User: The target is HsaB, the reductase subunit of a flavin-dependent monooxygenase from Streptomycetaceae.

Target sequence: MAVDTNRFREFFGSFPTAVAIVTALDERNEPRGFTCNALTAVSAEPPLLSVCVDRRSQTLPALAHSGAFVVHVLAEGAQEASELFAGKSERKFAGRGWKPSSVAQGAPVLADIALAYAECSVVQRVEAGDHWIYIARVDGAAVFPRRPLLYHQRHYRVWSPAGQLTTLAR

Starting nanobody: QVQLVESGGGLVQPGGSLRLSCAASGFTLSNYYINWYRQVPGQGLEWVTSIFIDGSSIYADSVKGRFTVSRDNPKSTVSLQMNSLKPEDTGVYYCMALTTRRGVEKHWGQGTQVTVSS

Modelled complex:
Amino acid sequence: MAVDTNRFREFFGSFPTAVAIVTALDERNEPRGFTCNALTAVSAEPPLLSVCVDRRSQTLPALAHSGAFVVHVLAEGAQEASELFAGKSERKFAGRGWKPSSVAQGAPVLADIALAYAECSVVQRVEAGDHWIYIARVDGAAVFPRRPLLYHQRHYRVWSPAGQLTTLAR
Amino acid sequence: QVQLVESGGGLVQPGGSLRLSCAASGFTLSNYYINWYRQVPGQGLEWVTSIFIDGSSIYADSVKGRFTVSRDNPKSTVSLQMNSLKPEDTGVYYCMALTTRRGVEKHWGQGTQVTVSS
């Protein structure tokens, strides 16, 4: 007997994560993206990572079209972007500066909100319940000297120099 | 020489059916994702459906339940069965083969016209 949804969410709520945004271009060269926290290192040689994509995500067609994406590990201060990309707003990229990735088929690079980003080519996807697991090769990467945006027990948090987590507004 | 050729387009009345075919030559189709798009007059390119290497598929909301994509790797073809056609399905239909094995490679067909009109 599998656990019910509430118990499942309780377990994963106890697991602190970074927050990520995945971006891609669609067939009309329009930017698409979503927030996730299911980012995993899969392999160092070859360099592979995975992200999980909801089966209902409006970004799925862009991933199918381009075969590529950029995943951004969010820096502290990026909680508004995290909330925006977690929803279904048609204005996620409105007024937001971004540069097309020359490595990931033009996928938007959101460098100003990123602690790090990886420019990826899709290798495989696996159907797993209500999500797809996307396994991708890392073709380019950047890392910045910034502190992470964290997510734990349904709150955004930041790393404190004194070693304490600071709760941010929900 | 790498080629994708669409066929099966034509004129059909609303409520009718067509089956499009996308035939590949010069590459191993089983290593490719196949996407179908349509170019509707007065509008940009619109994604219709994708069929993946493992045979699974996803569909645009506008065609779910009416269109079915399938692949026949031994024959190097992908088919798009279109049922209950509507005037808004009118357009030029393209297939595109995508692989990421050695970087992202895309191969486009030349398109086939579908016209849904009484």
């Amino acid at each position: 007997m599998a656990v019910d949804t509430n118990r499942f969410r309780e377990f994963f709520g106890s697991f602190p994560t970074a927050v990520a945004i995945v971006t891609a271009l669609d067939e009309r060269n329009e930017p698409r993206g979503f927030t996730c926290n299911a980012l995993t290192a899969v392999s160092a040689e070859p360099p592979l990572l995975s992200v999980c994509v909801d089966r209902r995500s409006q970004t799925l067609p862009a991933l199918a079209h381009s075969g590529a994406f950029v995943v951004h590990v969010l820096a502290e201060g990026a909680q508004e972007a995290s909330e925006l990309f977690a929803g279904k707003s048609e204005r996620k990229f409105a007024g937001r500066g971004w540069k097309p990735s020359s490595v990931a088929q033009g996928a938007p690079v959101l460098a100003d909100i990123a602690l790090a980003y990886a420019e990826c080519s899709v290798v495989q996807r696996v159907e797993a319940g209500d999500h797809w697991i996307y396994i991708a090769r890392v073709d380019g990467a950047a890392v910045f000297p910034r502190r992470p945006l964290l997510y734990h027990q349904r709150h955004y948090r930041v790393w404190s120099p004194a070693g304490q987590l600071t709760t941010l507004a929900r | 020489q790498v080629q994708l050729v669409e066929s099966g387009g034509g004129l059909v009345q609303p409520g009718g059916s067509l089956r499009l075919s996308c035939a590949a030559s010069g590459f191993t189709l089983s290593n490719y994702y196949i996407n179908w798009y349509r170019q509707v007059p007065g509008q940009g390119l619109e994604w219709v459906t994708s069929i993946f290497i493992d045979g699974s598929s996803i569909y645009a909301d506008s065609v779910k339940g009416r269109f079915t994509v399938s692949r026949d790797n031994p024959k190097s073809t992908v088919s798009l069965q279109m049922n209950s056609l509507k005037p808004e399905d009118t357009g030029v239909y393209y297939c595109m083969a995508l692989t990421t094995r050695r970087g992202v490679e895309k191969h486009w067909g030349q398109g086939t016209q579908v016209t849904v009109s009484s």

Expert: All structures and outcomes here are computed predictions that no measurement has verified.

User: The first trial mutates the nanobody, numbered sequentially, from I to L at position 58 in CDR2 and V to I at position 104 in CDR3. Is this likely to harm binding?

Expert: No, likely beneficial, and this becomes the incumbent. Position 58 trades target W132 for L60. V104 touches target Q105, while the longer I104 also reaches A68 and S121. That broader packing may help, though neither mutation is tested alone.

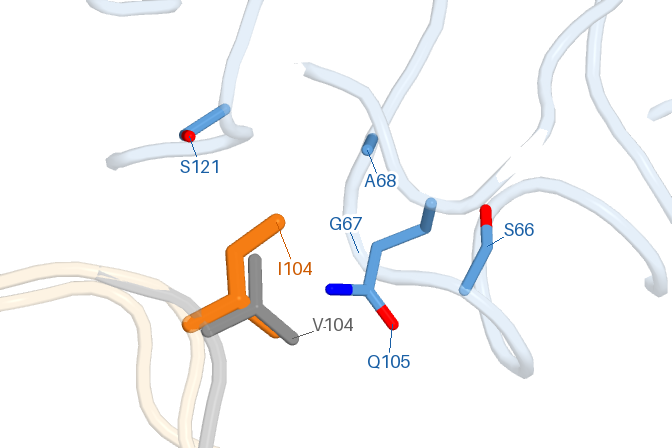
V to I at position 104 beside target A68, Q105 and S121, with the old side chain gray, the new orange and the target blue. These views use one predicted model apiece and draw its polar contacts as dashes; a bond that most other predictions lack is treated as absent in the text.

User: Does binding get worse or better with F to V at position 52 in CDR2?

Expert: Much worse, most likely. F52 lies against target R125, and with valine the model cannot place the binder reliably. An aromatic face suits arginine's flat, charged end, which a short branched side chain probably cannot cover.

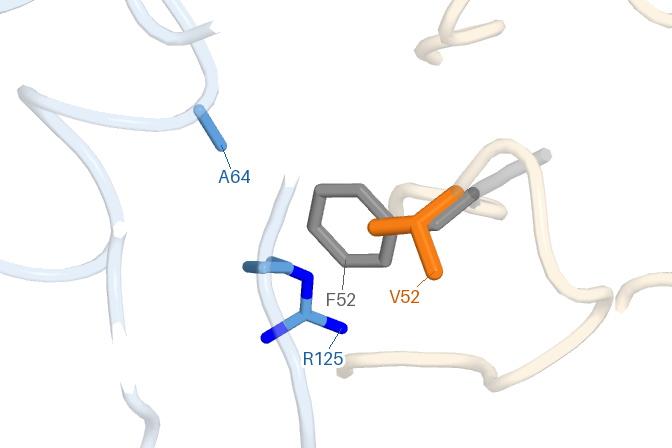
F to V at position 52, overlaid on the earlier pose, near target A64 and R125.

User: In the model, do L to Y at position 98 and R to P at position 101, both in CDR3, tighten or loosen the complex?

Expert: They loosen the modelled complex greatly. L98 rests on target S66 and G67, and R101 grazes target R137, but the variant has no dependable placement. Tyrosine may crowd that surface, or proline may distort the loop.

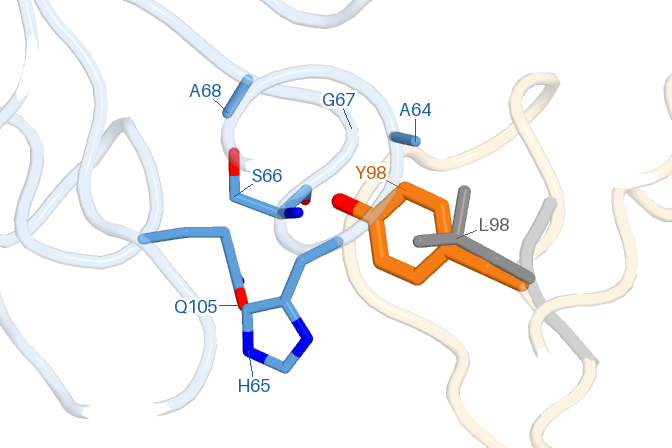
L to Y at position 98, overlaid on the earlier pose, near target S66 and G67.

User: Are L to E at position 58 and K to L at position 106, in CDR3, likely to be harmful?

Expert: Yes, likely very harmful, with no convincing complex. Glutamate puts a charge where L58 meets the nonpolar target L60. K106 touches target S66 and hydrogen-bonds to the H65 backbone, a bond leucine's side chain cannot make. Either could be responsible.

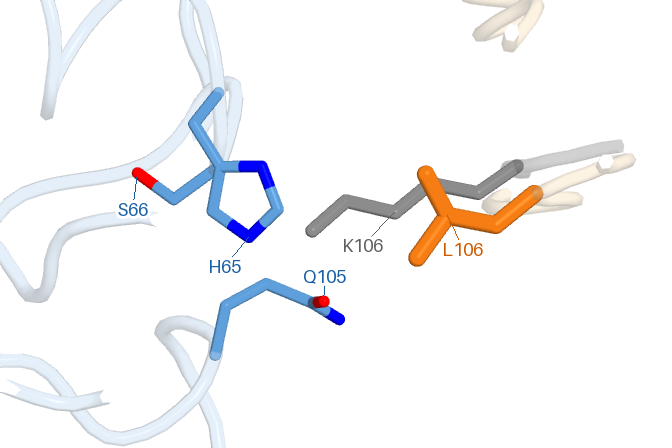
K to L at position 106, overlaid on the earlier pose, near target H65 and S66.

User: Is binding worse or better with L to F at position 58 and G to A at position 103, in CDR3?

Expert: Far worse, most likely, and the binding arrangement becomes uncertain. Phenylalanine may fit poorly where leucine meets target L60. G103 only brushes target R137, but the loop may need its flexibility.

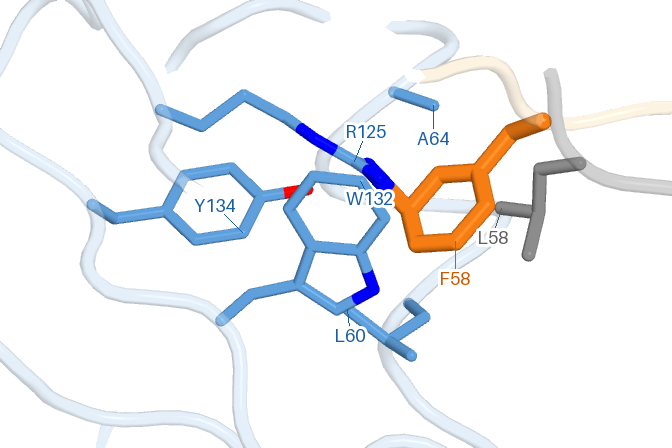
L to F at position 58 near target L60 and W132.

User: Does L to P at position 58 alone tighten or loosen the modelled complex?

Expert: It is predicted to loosen it severely, leaving no trustworthy pose. Proline lacks both leucine's reach toward target L60 and a backbone NH, so packing and local structure may both suffer.

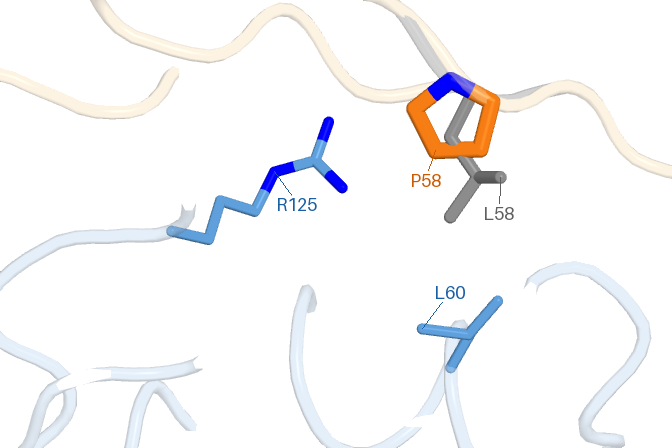
L to P at position 58, overlaid on the earlier pose, near target L60 and R125.

User: Are N to L at position 31 in CDR1 and E to T at position 105 in CDR3 likely to hurt binding?

Expert: No, they likely help, and the variant becomes the incumbent. Neither position consistently touches the target before or after, so contacts do not explain the gain.

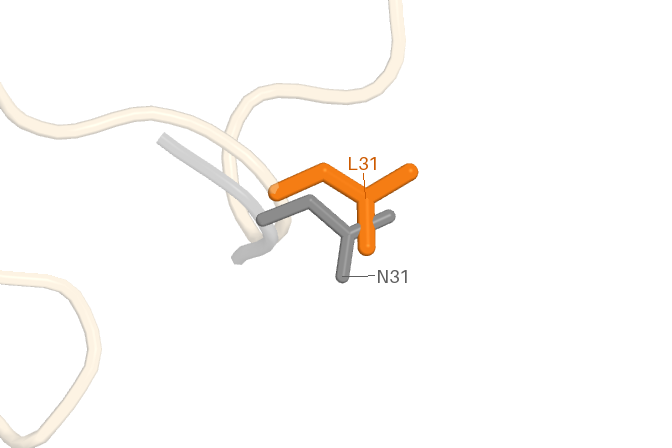
N to L at position 31, with no target residue close enough to draw.

User: Do G to W at position 103 and K to D at position 106 make binding worse or better?

Expert: Much worse, most likely, with no settled pose. Tryptophan adds bulk where glycine skims target R137. Aspartate reverses lysine's charge and cannot donate its hydrogen bond to the target H65 backbone. The two effects cannot be separated.

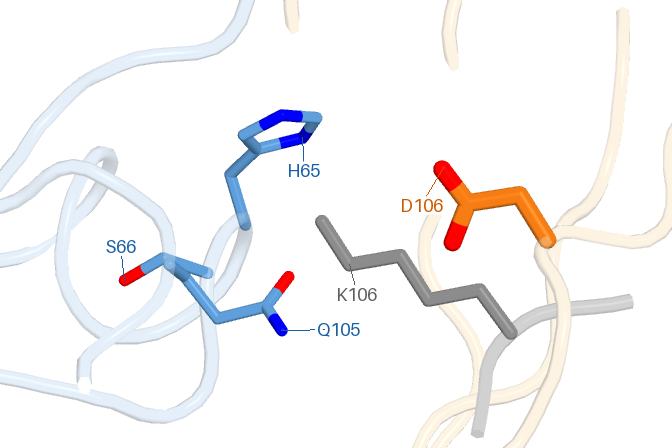
K to D at position 106, overlaid on the earlier pose, near target H65 and S66.

User: In CDR2, do F to L at position 52 and D to G at position 54 tighten or loosen the complex?

Expert: They loosen it sharply in the model, which finds no reliable fit. In this incumbent, F52 contacts target A64 and R125, while D54 only grazes R125. Losing the ring is a plausible cause, as with valine, though glycine may contribute.

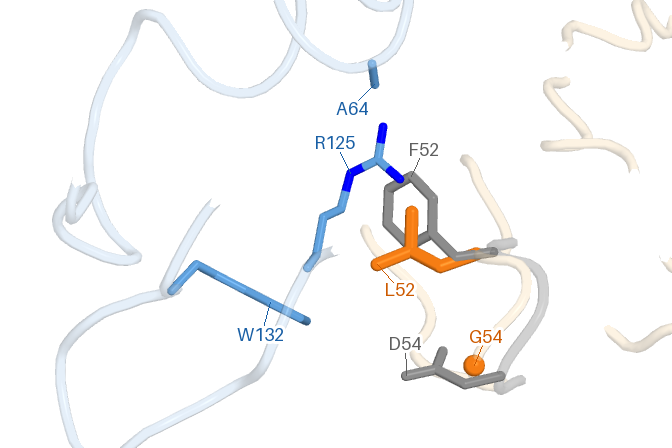
F to L at position 52 and D to G at position 54, overlaid on the earlier pose, near target A64 and R125.

User: Are F to W at position 52 and L to R at position 58 likely to be harmful?

Expert: Yes, likely very harmful, leaving the placement unresolved. Tryptophan stays aromatic but may be too large against target A64 and R125. Arginine brings charge to where L58 now touches the hydrophobic target L60 and W132.

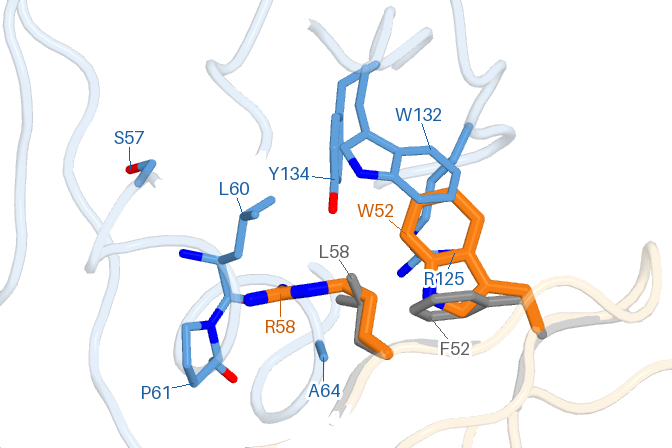
F to W at position 52 and L to R at position 58, overlaid on the earlier pose, near target L60, R125 and W132.

User: Is binding worse or better with Y to I at position 33, in CDR1, and F to I at position 52?

Expert: Far worse, most likely, without a credible pose. Y33 hydrogen-bonds to the target backbone at V122 and V123 and, like F52, leans on target R125. The pair removes both rings and the tyrosine hydroxyl, probably stripping this patch of support.

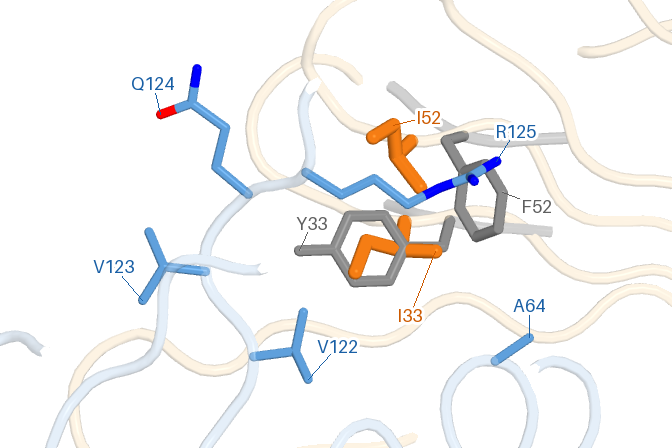
Y to I at position 33 and F to I at position 52 near target V122, V123 and R125.

User: Does L to F at position 29 in CDR1 tighten or loosen the modelled complex?

Expert: It is predicted to tighten it, giving a new incumbent. Neither side chain has a stable target contact, and binder T100 even loses its contact with target S121. The contacts offer no explanation, though phenylalanine might support CDR1 from within.

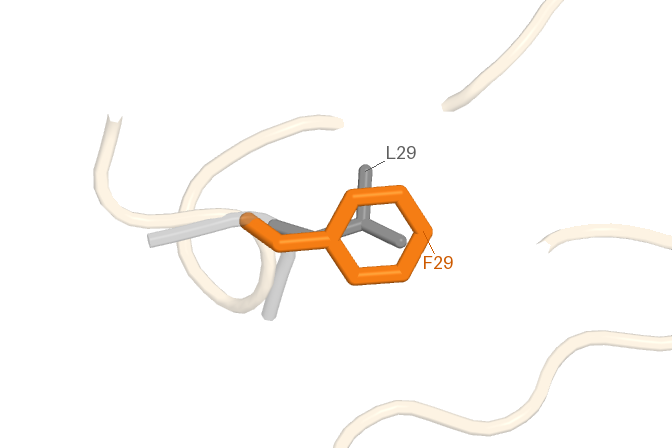
L to F at position 29, with no target residue close enough to draw.

User: Are N to D at position 35 in CDR1 and S to N at position 56 in CDR2 likely to harm binding?

Expert: Yes, likely severely, and no clear pose emerges. N35 hydrogen-bonds to the target A64 backbone, and aspartate could not replace its amide as a donor. Asparagine may also fit poorly where S56 meets target W132.

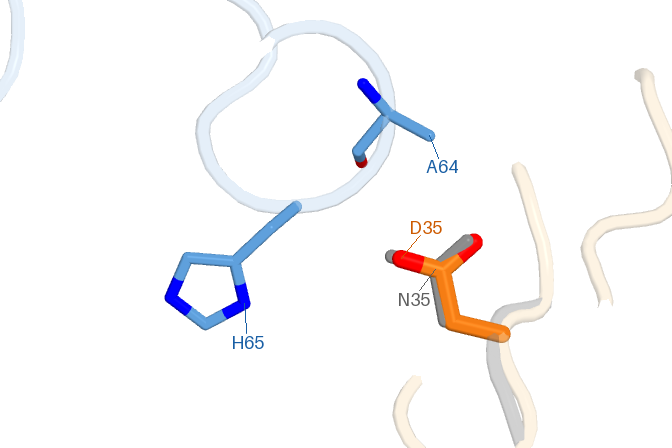
N to D at position 35, overlaid on the earlier pose, near target A64 and H65.

User: Do I to V at position 34 in CDR1 and S to T at position 56 make binding worse or better?

Expert: Better, most likely, and both join the incumbent. Position 34 has no steady target contact either way. T56 keeps serine's contact with target W132 and adds a hydrogen bond to target R125. Its methyl group may help orient the hydroxyl, although valine could share the credit.

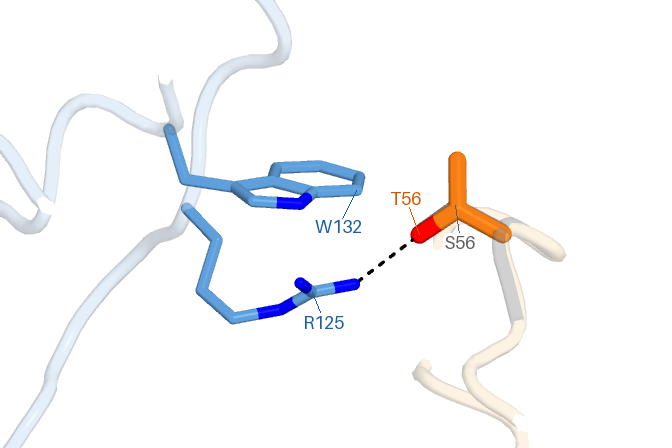
S to T at position 56 beside target R125 and W132.

User: Do D to Y at position 54 and G to S at position 103 tighten or loosen the complex?

Expert: They loosen the modelled complex, though less drastically than the earlier setbacks. Their faint contacts with target R125 and R137, respectively, disappear. Binder L58 gains contact with target L60, but T56 loses its bond to target R125, W47 its packing on target E27, and L98 its packing on target S66. This suggests a wider shift across the interface.

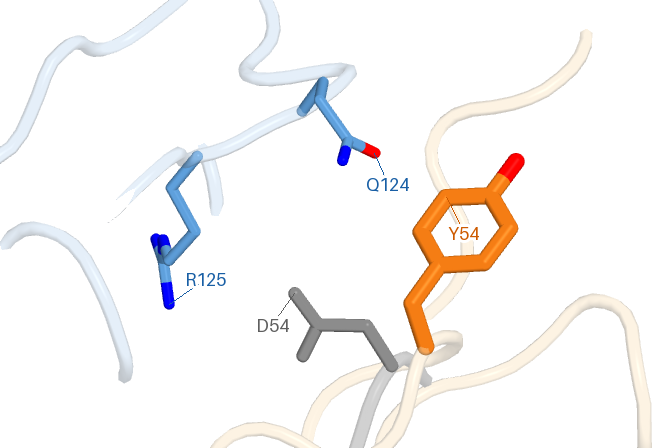
D to Y at position 54 near target Q124 and R125.

User: Are F to E at position 52 and K to R at position 106 likely to be harmful?

Expert: Yes, likely very harmful, with no dependable complex. Glutamate could in principle pair with target R125, but gives up the ring's packing. Arginine keeps lysine's charge, yet may not reproduce its bond to the target H65 backbone.

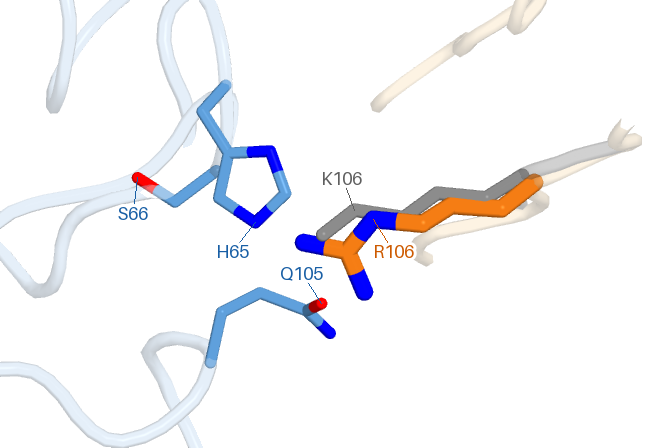
K to R at position 106, overlaid on the earlier pose, near target H65 and S66.

User: Is binding worse or better with F to Y at position 52 and T to S at position 100, in CDR3?

Expert: Much worse, most likely, and the pose becomes unreliable. T100 nestles against target G67 and V122, hydrogen-bonding to the V122 backbone and, through its own backbone, to target R137. Serine lacks the methyl that may secure this fit, while tyrosine adds a hydroxyl near target R125. Either small change might be costly.

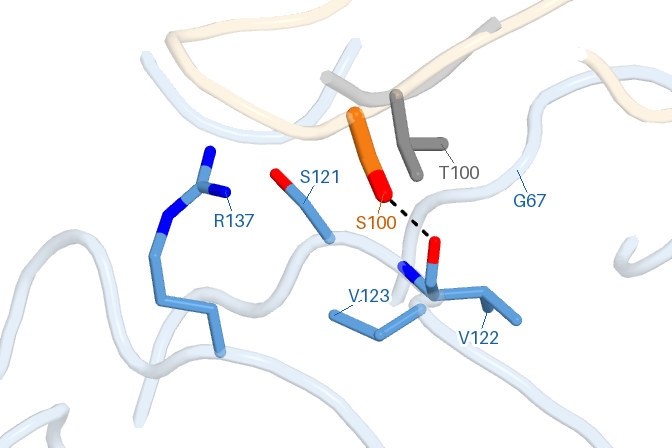
T to S at position 100 near target G67, V122 and R137.

User: Which design is best overall, and what does this target want?

Expert: The best carries L to F at position 29, N to L at 31, I to V at 34, S to T at 56, I to L at 58, V to I at 104 and E to T at 105. It is predicted to bind far better than the starting design, with a confidently modelled interface.

Final sequence: QVQLVESGGGLVQPGGSLRLSCAASGFTFSLYYVNWYRQVPGQGLEWVTSIFIDGTSLYADSVKGRFTVSRDNPKSTVSLQMNSLKPEDTGVYYCMALTTRRGITKHWGQGTQVTVSS

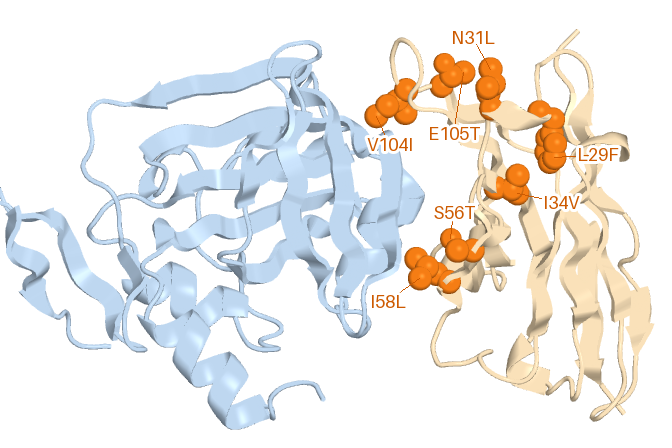
The final complex, with the target pale blue, the binder pale orange and side chains that differ from the start as orange spheres.

The predictions favor hydrogen bonds to the target backbone: from binder Y33 and N35 to A64, from T100 to V122, and from K106 to H65. In the framework, which these trials leave unchanged, Y37, L45, W47 and W108 cover target E27, R28, P61 and H65.

They also favor closely fitted side chains: phenylalanine at 52 against target R125, threonine at 56 by R125 and W132, leucine at 58 on W132, leucine at 98 on S66 and G67, and isoleucine at 104 across A68, Q105 and S121.

They disfavor replacing F52, K106 or G103, and putting charge, an aromatic ring or proline at 58. Only valine at 52 and proline at 58 are shown to be unfavorable on their own, so the other cautions rest on paired mutations.